# A two-helix minibinder against aspartate racemase

The target was aspartate racemase from Liquorilactobacillus vini.

Target sequence: MKKLGLIGGMGPVSTIDYYQKLVVGFQQDHPQSCPPIVIDSLDVFELLKLEEQNDQAKLFRQLETSIENLTAAGAEYAALTANTPHMIFEELQAASPIPLVSILDPVGEAIKDHQQKKWHF

Starting binder: HLSEEEKEELIEELKENFEEKILALILQYGEALEDDDEDADEILEEINEWREEKIEEYAELIEELQ

This is the structural model for those sequences.
């Protein structure tokens, strides 16, 4: 398995849960082995402030920097563990030197899509 | 008409079901990247298609909650 980077800390409890599930899932097919994983734990309170300020440019830069950190640590693909809007994810993928996978909560995206339809006549 | 508690429980179940499959696919993608790049592209495409399908499905369910 190539080294996986997790963009986590958003929240930290969910990141721990994802890590545990990834390890257990890997061991189903690889007894007595652990998957190669590196975690970049971001400050969820800083990211929440950026969201409250609607500062999408700084939010994008925080996530882009995390991808750079994971790549420098030897990650060969990365997963976002936060509810990142689909458009930000597409832009991150275009800028990323490694493949990105979204663990993006589809319920959160569905709520946003539904609200946008109601607000955009 | 669901109560607020029932709506929260449904949302959590949908998240858990999605998480289980996506984490398995993330592991498969990392193995495919090591062994065969062509299989990796197929797995990544499956992740994206399944995610888009679930977003549409969940949008319909959420409309029923309102």
């Amino acid at each position: 398995m190539k080294k996986l980077g997790l963009i986590g800390g958003m929240g930290p409890v969910s990141t721990i849960d994802y890590y545990q599930k990834l390890v257990v899932g890997f061991q189903q097919d690889h007894p007595q082995s652990c998957p190669p994983i590196v975690i970049d734990s971001l400050d969820v309170f800083e990211l929440l402030k950026l969201e409250e300020q609607n500062d999408q440019a700084k939010l994008f830069r925080q996530l882009e920097t995390s991808i750079e950190n994971l790549t420098a640590a030897g990650a060969e693909y990365a997963a976002l563990t936060a509810n990142t809007p689909h458009m930000i994810f597409e832009e991150l993928q275009a800028a990323s030197p490694i493949p990105l996978v979204s663990i993006l909560d589809p319920v959160g995206e569905a709520i946003k899509d539904h609200q946008q339809k109601k607000w955009h006549f | 008409h669901l109560s607020e508690e029932e709506k929260e429980e449904l949302i959590e179940e949908l998240k858990e079901n999605f998480e289980e499959k996506i984490l398995a696919l993330i592991l498969q993608y990392g193995e495919a990247l090591e062994d065969d790049d062509e299989d990796a592209d197929e797995i990544l495409e499956e992740i994206n298609e399944w995610r888009e399908e679930k977003i549409e499905e969940y949008a319909e369910l959420i409309e029923e909650l309102q």

All structures and effects on binding described here were computed, and none has been tested by experiment.

## The binder helices and target residues 106 to 117

In trial 1, F18->W, L23->W, Y29->P and R51->H were together predicted to hinder binding severely. In the starting design, the first reference, F18, L23 and Y29 on helix 1 had rested on target P106, L22 and Y77, respectively, and R51 on helix 2 on target L104. The variant could not be placed reliably. Proline may have disrupted helix 1, but no single edit could be blamed.

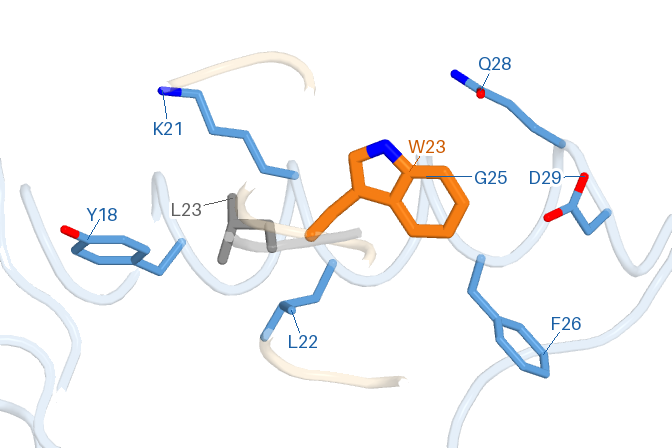
L23->W near target Y18, K21 and L22, with the old side chain gray, the new one orange and target residues blue. Throughout, dashed lines are the polar contacts of just the one model drawn; the text follows the consensus of the predictions, so the two can differ.

In trial 2, as a result of I11->Y and A59->S, predicted affinity was gained, and this design became the reference. On helix 1, I11 had reached target V107, and the longer tyrosine also covered I111. On helix 2, serine lay against target A110, as alanine had. Broader nonpolar coverage was a plausible explanation.

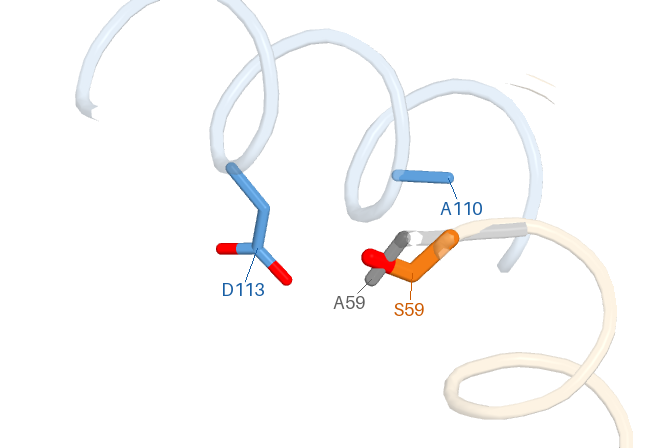
A59->S beside target A110 and D113.

For trial 3, the computed call on E63->D and Q66->N, near the binder's C-terminus, was no change. E63 had only grazed target K117, whereas aspartate formed a salt bridge with it and a hydrogen bond to H114. Asparagine kept glutamine's contact with target H114. Polar bonds at an exposed edge compete with water, which may explain the lack of benefit. The reference stayed.

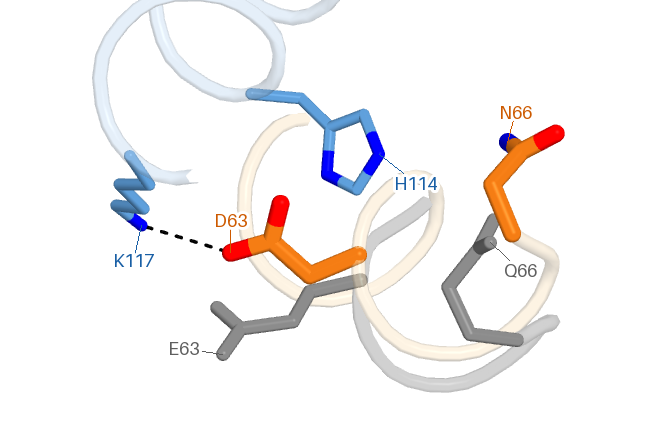
E63->D and Q66->N beside target H114 and K117.

When trial 4 introduced L14->V and Y58->H, the predicted verdict was impairment. Valine on helix 1 gave up leucine's faint contact with target V107. On helix 2, Y58 had spanned target P106 and V107, but histidine held only V107. This nonpolar patch probably suited the larger ring better.

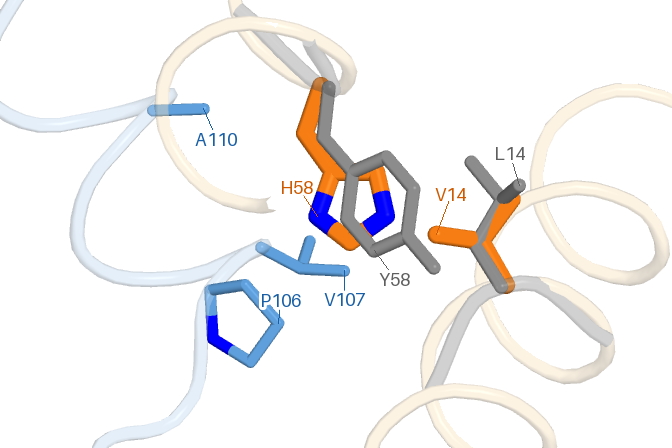
Y58->H and L14->V near target P106, V107 and A110.

## The target's exposed backbone and N-terminal region

Under trial 5's K15->R, E16->D, R51->Q and L65->V, the modelled interface became stronger, making this the reference. On helix 1, arginine turned lysine's glancing approach to target D105 into a salt bridge. D16 paired with target K21, despite nearby D17, where E16 had made no lasting contact. On helix 2, R51 had hydrogen-bonded to the backbone of target S102, and glutamine's amide, both donor and acceptor, bonded to that of L104 as well. Position 65 stayed off the interface. Any of the new polar bonds could have contributed.

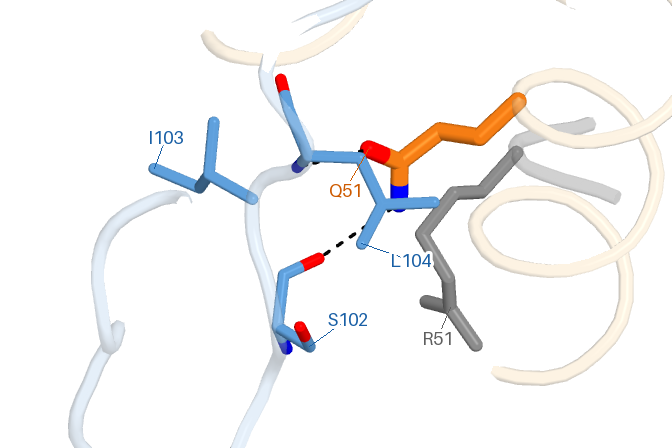
R51->Q beside target S102, I103 and L104.

In trial 6, E31->L and L44->R were predicted to be binding-neutral and were not kept. Leucine on helix 1 retained glutamate's contact with target M1 and added H30. On helix 2, arginine replaced a marginal contact with hydrogen bonds to target Q93 and the L100 backbone. Binder I47 meanwhile left target V101, so gains and losses may have cancelled.

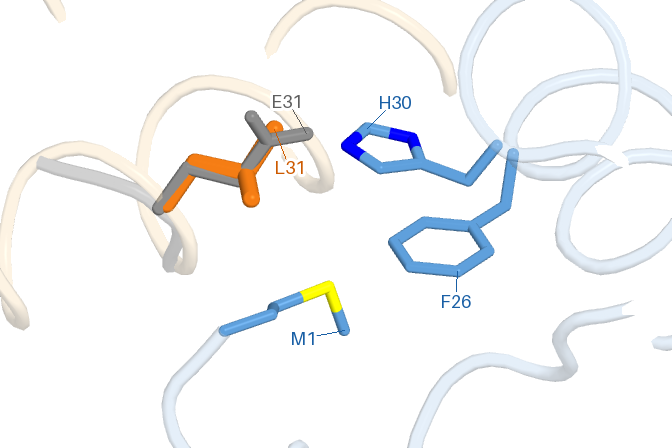
E31->L near target M1, F26 and H30.

## The middle of binder helix 1

With L23->E and L27->Q in trial 7, predicted affinity was lost. L23 had nestled against target Y18, K21 and L22, and glutamate let go of Y18. Glutamine at 27 traded leucine's contacts with target L22 and G25 for hydrogen bonds to D29 and the F26 backbone. Putting polar groups on this largely nonpolar surface probably carried a desolvation cost.

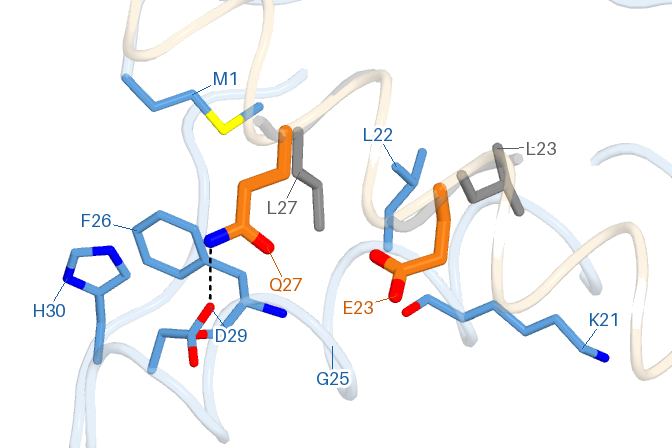
L27->Q and L23->E near target K21, L22, F26 and D29.

Trial 8 combined Y11->L with L27->Q, and the computed call was no change, leaving the reference in place. Leucine touched target V107 as tyrosine had. Glutamine stayed against target L22 and F26, bonding to the L22 backbone, but left M1 and G25. Its tolerance here suggested that L23->E had been the costlier edit in trial 7.

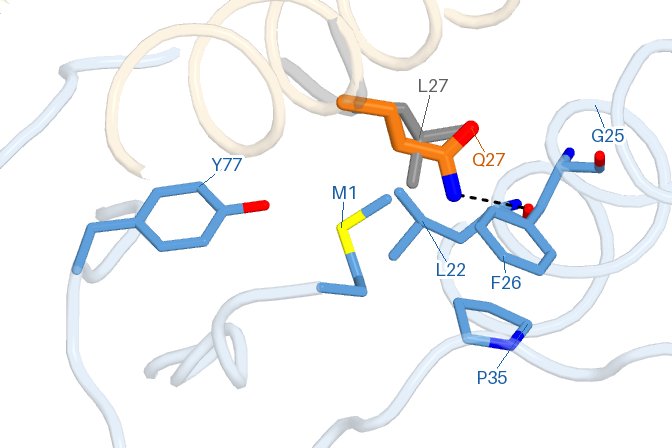
L27->Q near target M1, L22 and F26.

Once L23->Y and G30->Q were introduced in trial 9, the predicted verdict was severe impairment. Tyrosine kept leucine's partners. G30 had made a backbone-to-backbone hydrogen bond with target K2; glutamine still bonded to that backbone but also pressed on M1 and Y77. Binder I26 lost target L4 and Y77, suggesting that added bulk had displaced the helix.

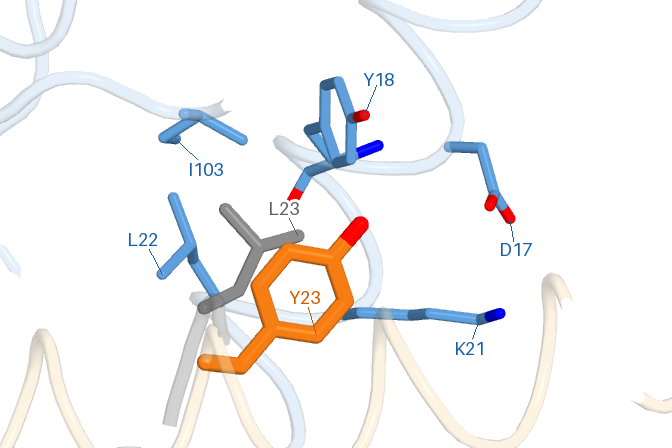
L23->Y beside target Y18, K21 and L22.

## The flanks of the interface and the target P106 patch

Under L14->A, D16->S, E34->R and L44->V in trial 10, the modelled interface became weaker. Serine gave up the salt bridge to target K21, a plausible cost. Arginine at the far end of helix 1 touched target M1 as glutamate had, while bringing positive charge toward K2. A14 skimmed target V107 like its predecessor, and V44 lost leucine's light touch on target L100 and V101.

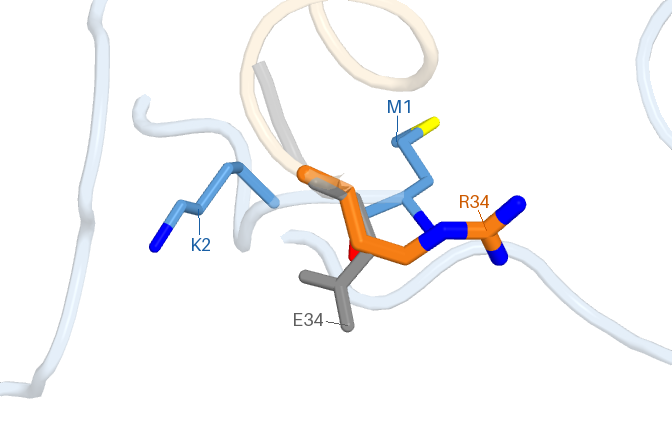
E34->R near target M1 and K2.

Trial 11's Y11->F, F18->W, E31->D and E63->P were predicted to hinder binding greatly. F11, D31 and P63 kept their predecessors' contacts with target V107, M1 and H114, respectively, and D31 added a bond to the M1 backbone. Tryptophan spread from target P106 onto I103, L104 and D105. Yet binder I55 and S59 left target A110, so the bulky ring or the proline may have shifted helix 2.

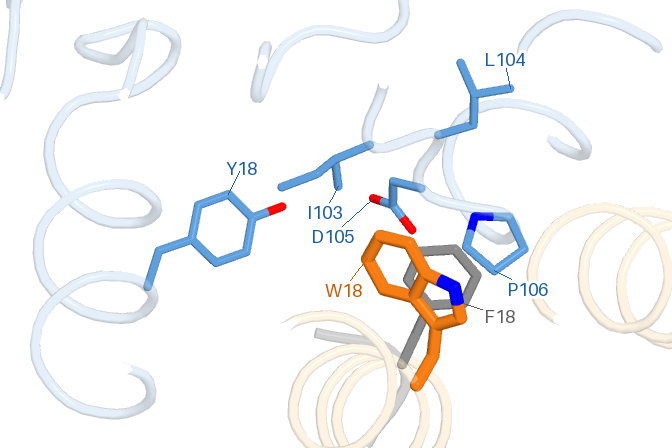
F18->W against target I103, L104, D105 and P106.

As a result of F18->L and E63->K in trial 12, predicted affinity fell. Leucine still met target P106, but without the flat ring that stacks well on proline. Lysine lost glutamate's contact with target H114, perhaps repelled by nearby K117.

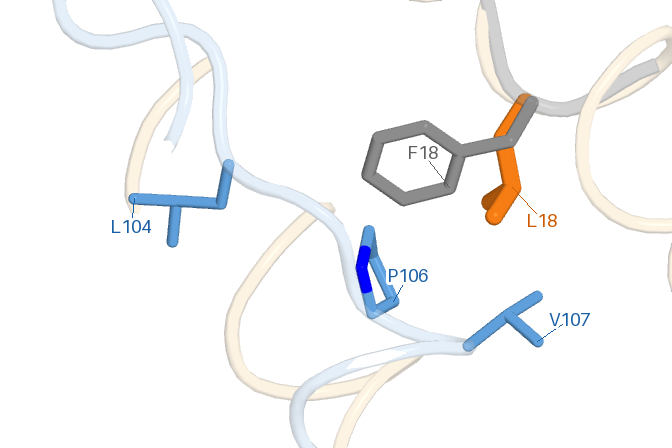
F18->L near target L104, P106 and V107.

The computed call for D16->E and I47->V in trial 13 was a loss. Glutamate preserved both the salt bridge to target K21 and the unfavorable proximity to D17. On helix 2, valine only brushed target V101, where isoleucine had packed. The missing methyl group was the clearer structural change, although its effect was not isolated.

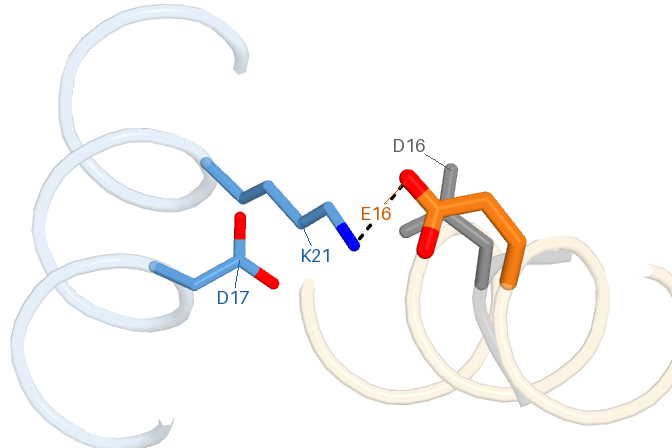
D16->E near target D17 and K21.

When trial 14 introduced R15->F, Y29->A, Q51->F and S59->R, the predicted verdict was a large impairment. F15 could not maintain the salt bridge to target D105, nor F51 the bonds to the target backbone. Alanine largely vacated tyrosine's site on target Y77, P99 and V101. R59 left target A110 and formed a salt bridge with D113, apparently too little compensation.

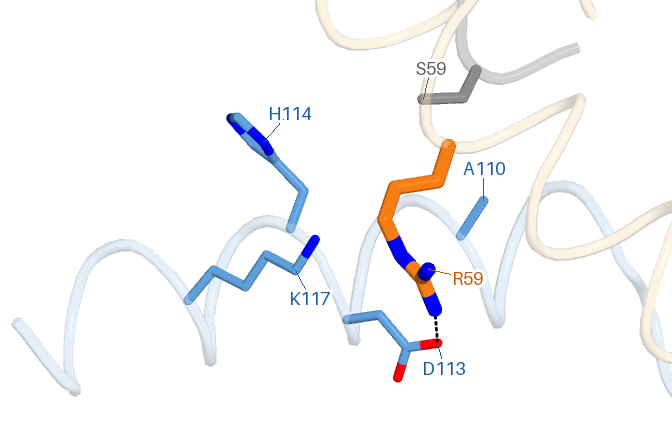
S59->R near target A110, D113 and K117.

Under F18->I and E34->Y in trial 15, the modelled interface weakened. Isoleucine kept the contact with target P106, and tyrosine extended glutamate's reach from target M1 to K2. However, binder G30 lost its backbone bond to K2, and I26 left target Y77. That shift or the missing ring at 18 could have been responsible.

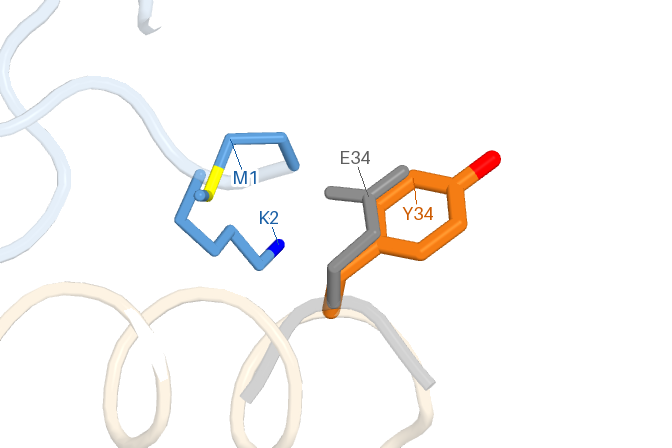
E34->Y beside target M1 and K2.

## The target's strand edge and neighboring helix

In trial 16, Y29->W and I62->V were predicted to help binding, and the design became the reference. Tryptophan kept tyrosine's contacts with target Y77, P99 and V101 and added L100. On helix 2, valine settled against target A110 and H114, where isoleucine had only skimmed the surface. A better fit at either site may have outweighed the loss of binder I26's contact with target Y77.

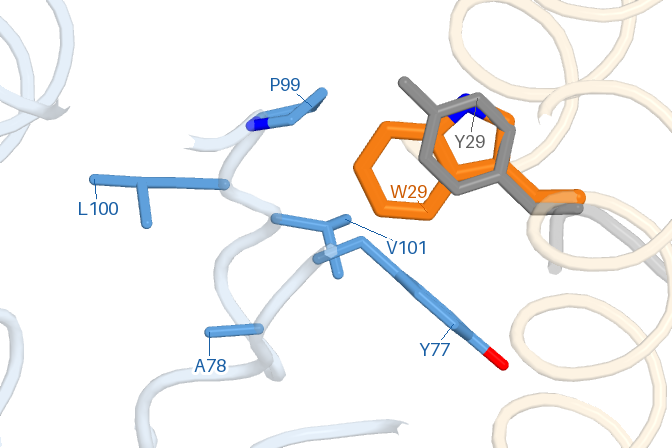
Y29->W against target Y77, P99, L100 and V101.

With R15->K, D16->E, Q51->A and V62->I in trial 17, predicted affinity dropped sharply. Lysine lost the salt bridge to target D105, and alanine could not bond to the backbone of target S102 and L104. E16 still paired with target K21 but sat near D17, and I62 kept target A110 while losing H114. The loss echoed trial 14, which had also removed the bonds made by positions 15 and 51.

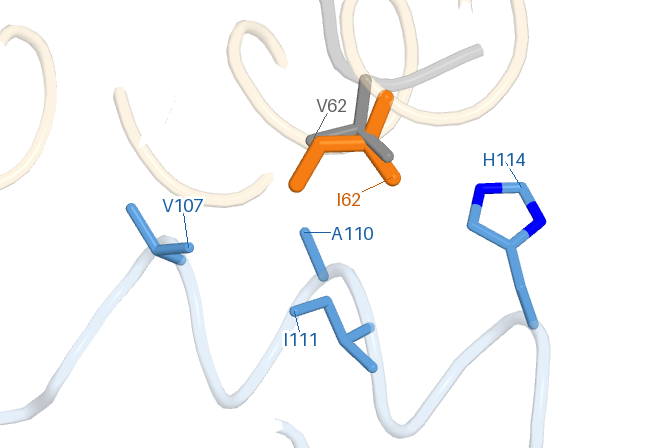
V62->I near target A110 and H114.

## The interface as a whole

The best design came from trial 16 and was predicted to bind far better than the start, with a confidently modelled interface. It carried I11->Y, K15->R, E16->D, Y29->W, R51->Q, A59->S, I62->V and L65->V.

Final binder: HLSEEEKEELYEELRDNFEEKILALILQWGEALEDDDEDADEILEEINEWQEEKIEEYSELVEEVQ

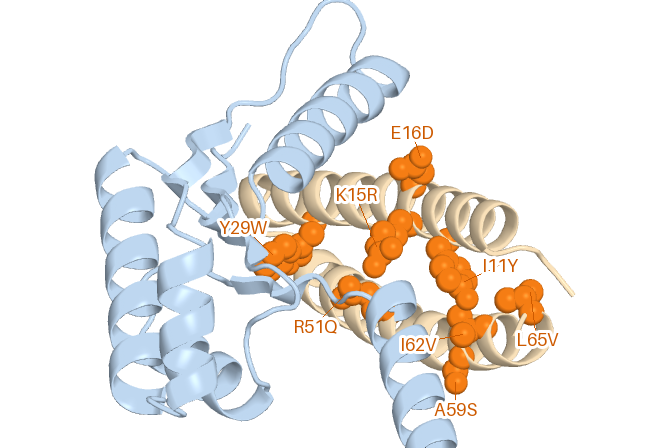
The final complex, with the target pale blue, the binder pale orange and side chains that differ from the start as orange spheres.

Because edits always came in groups, preferences at single positions remained inferences. The predictions favored a nonpolar core: binder L23 on target Y18 and L22, I26 on target L4, V101 and I103, and a large aromatic at 29 over target Y77 and residues 99 to 101. They also favored binder F18 and Y58 around target P106, with compact V62 against target A110 and H114. Tyrosine or leucine at 11 could cover target V107.

Around that core, the models favored arginine at 15 for target D105, an acidic residue at 16 for target K21, and glutamine at 51 for the backbone of target S102 and L104. Extra polar bonds from binder positions 44 and 63 brought no evident gain. The changes to avoid, on these predictions, were proline within the helices, bulk at 30, charge or large rings at 23, smaller residues at 47 and 58, lysine at 63, and the tested replacements for F18.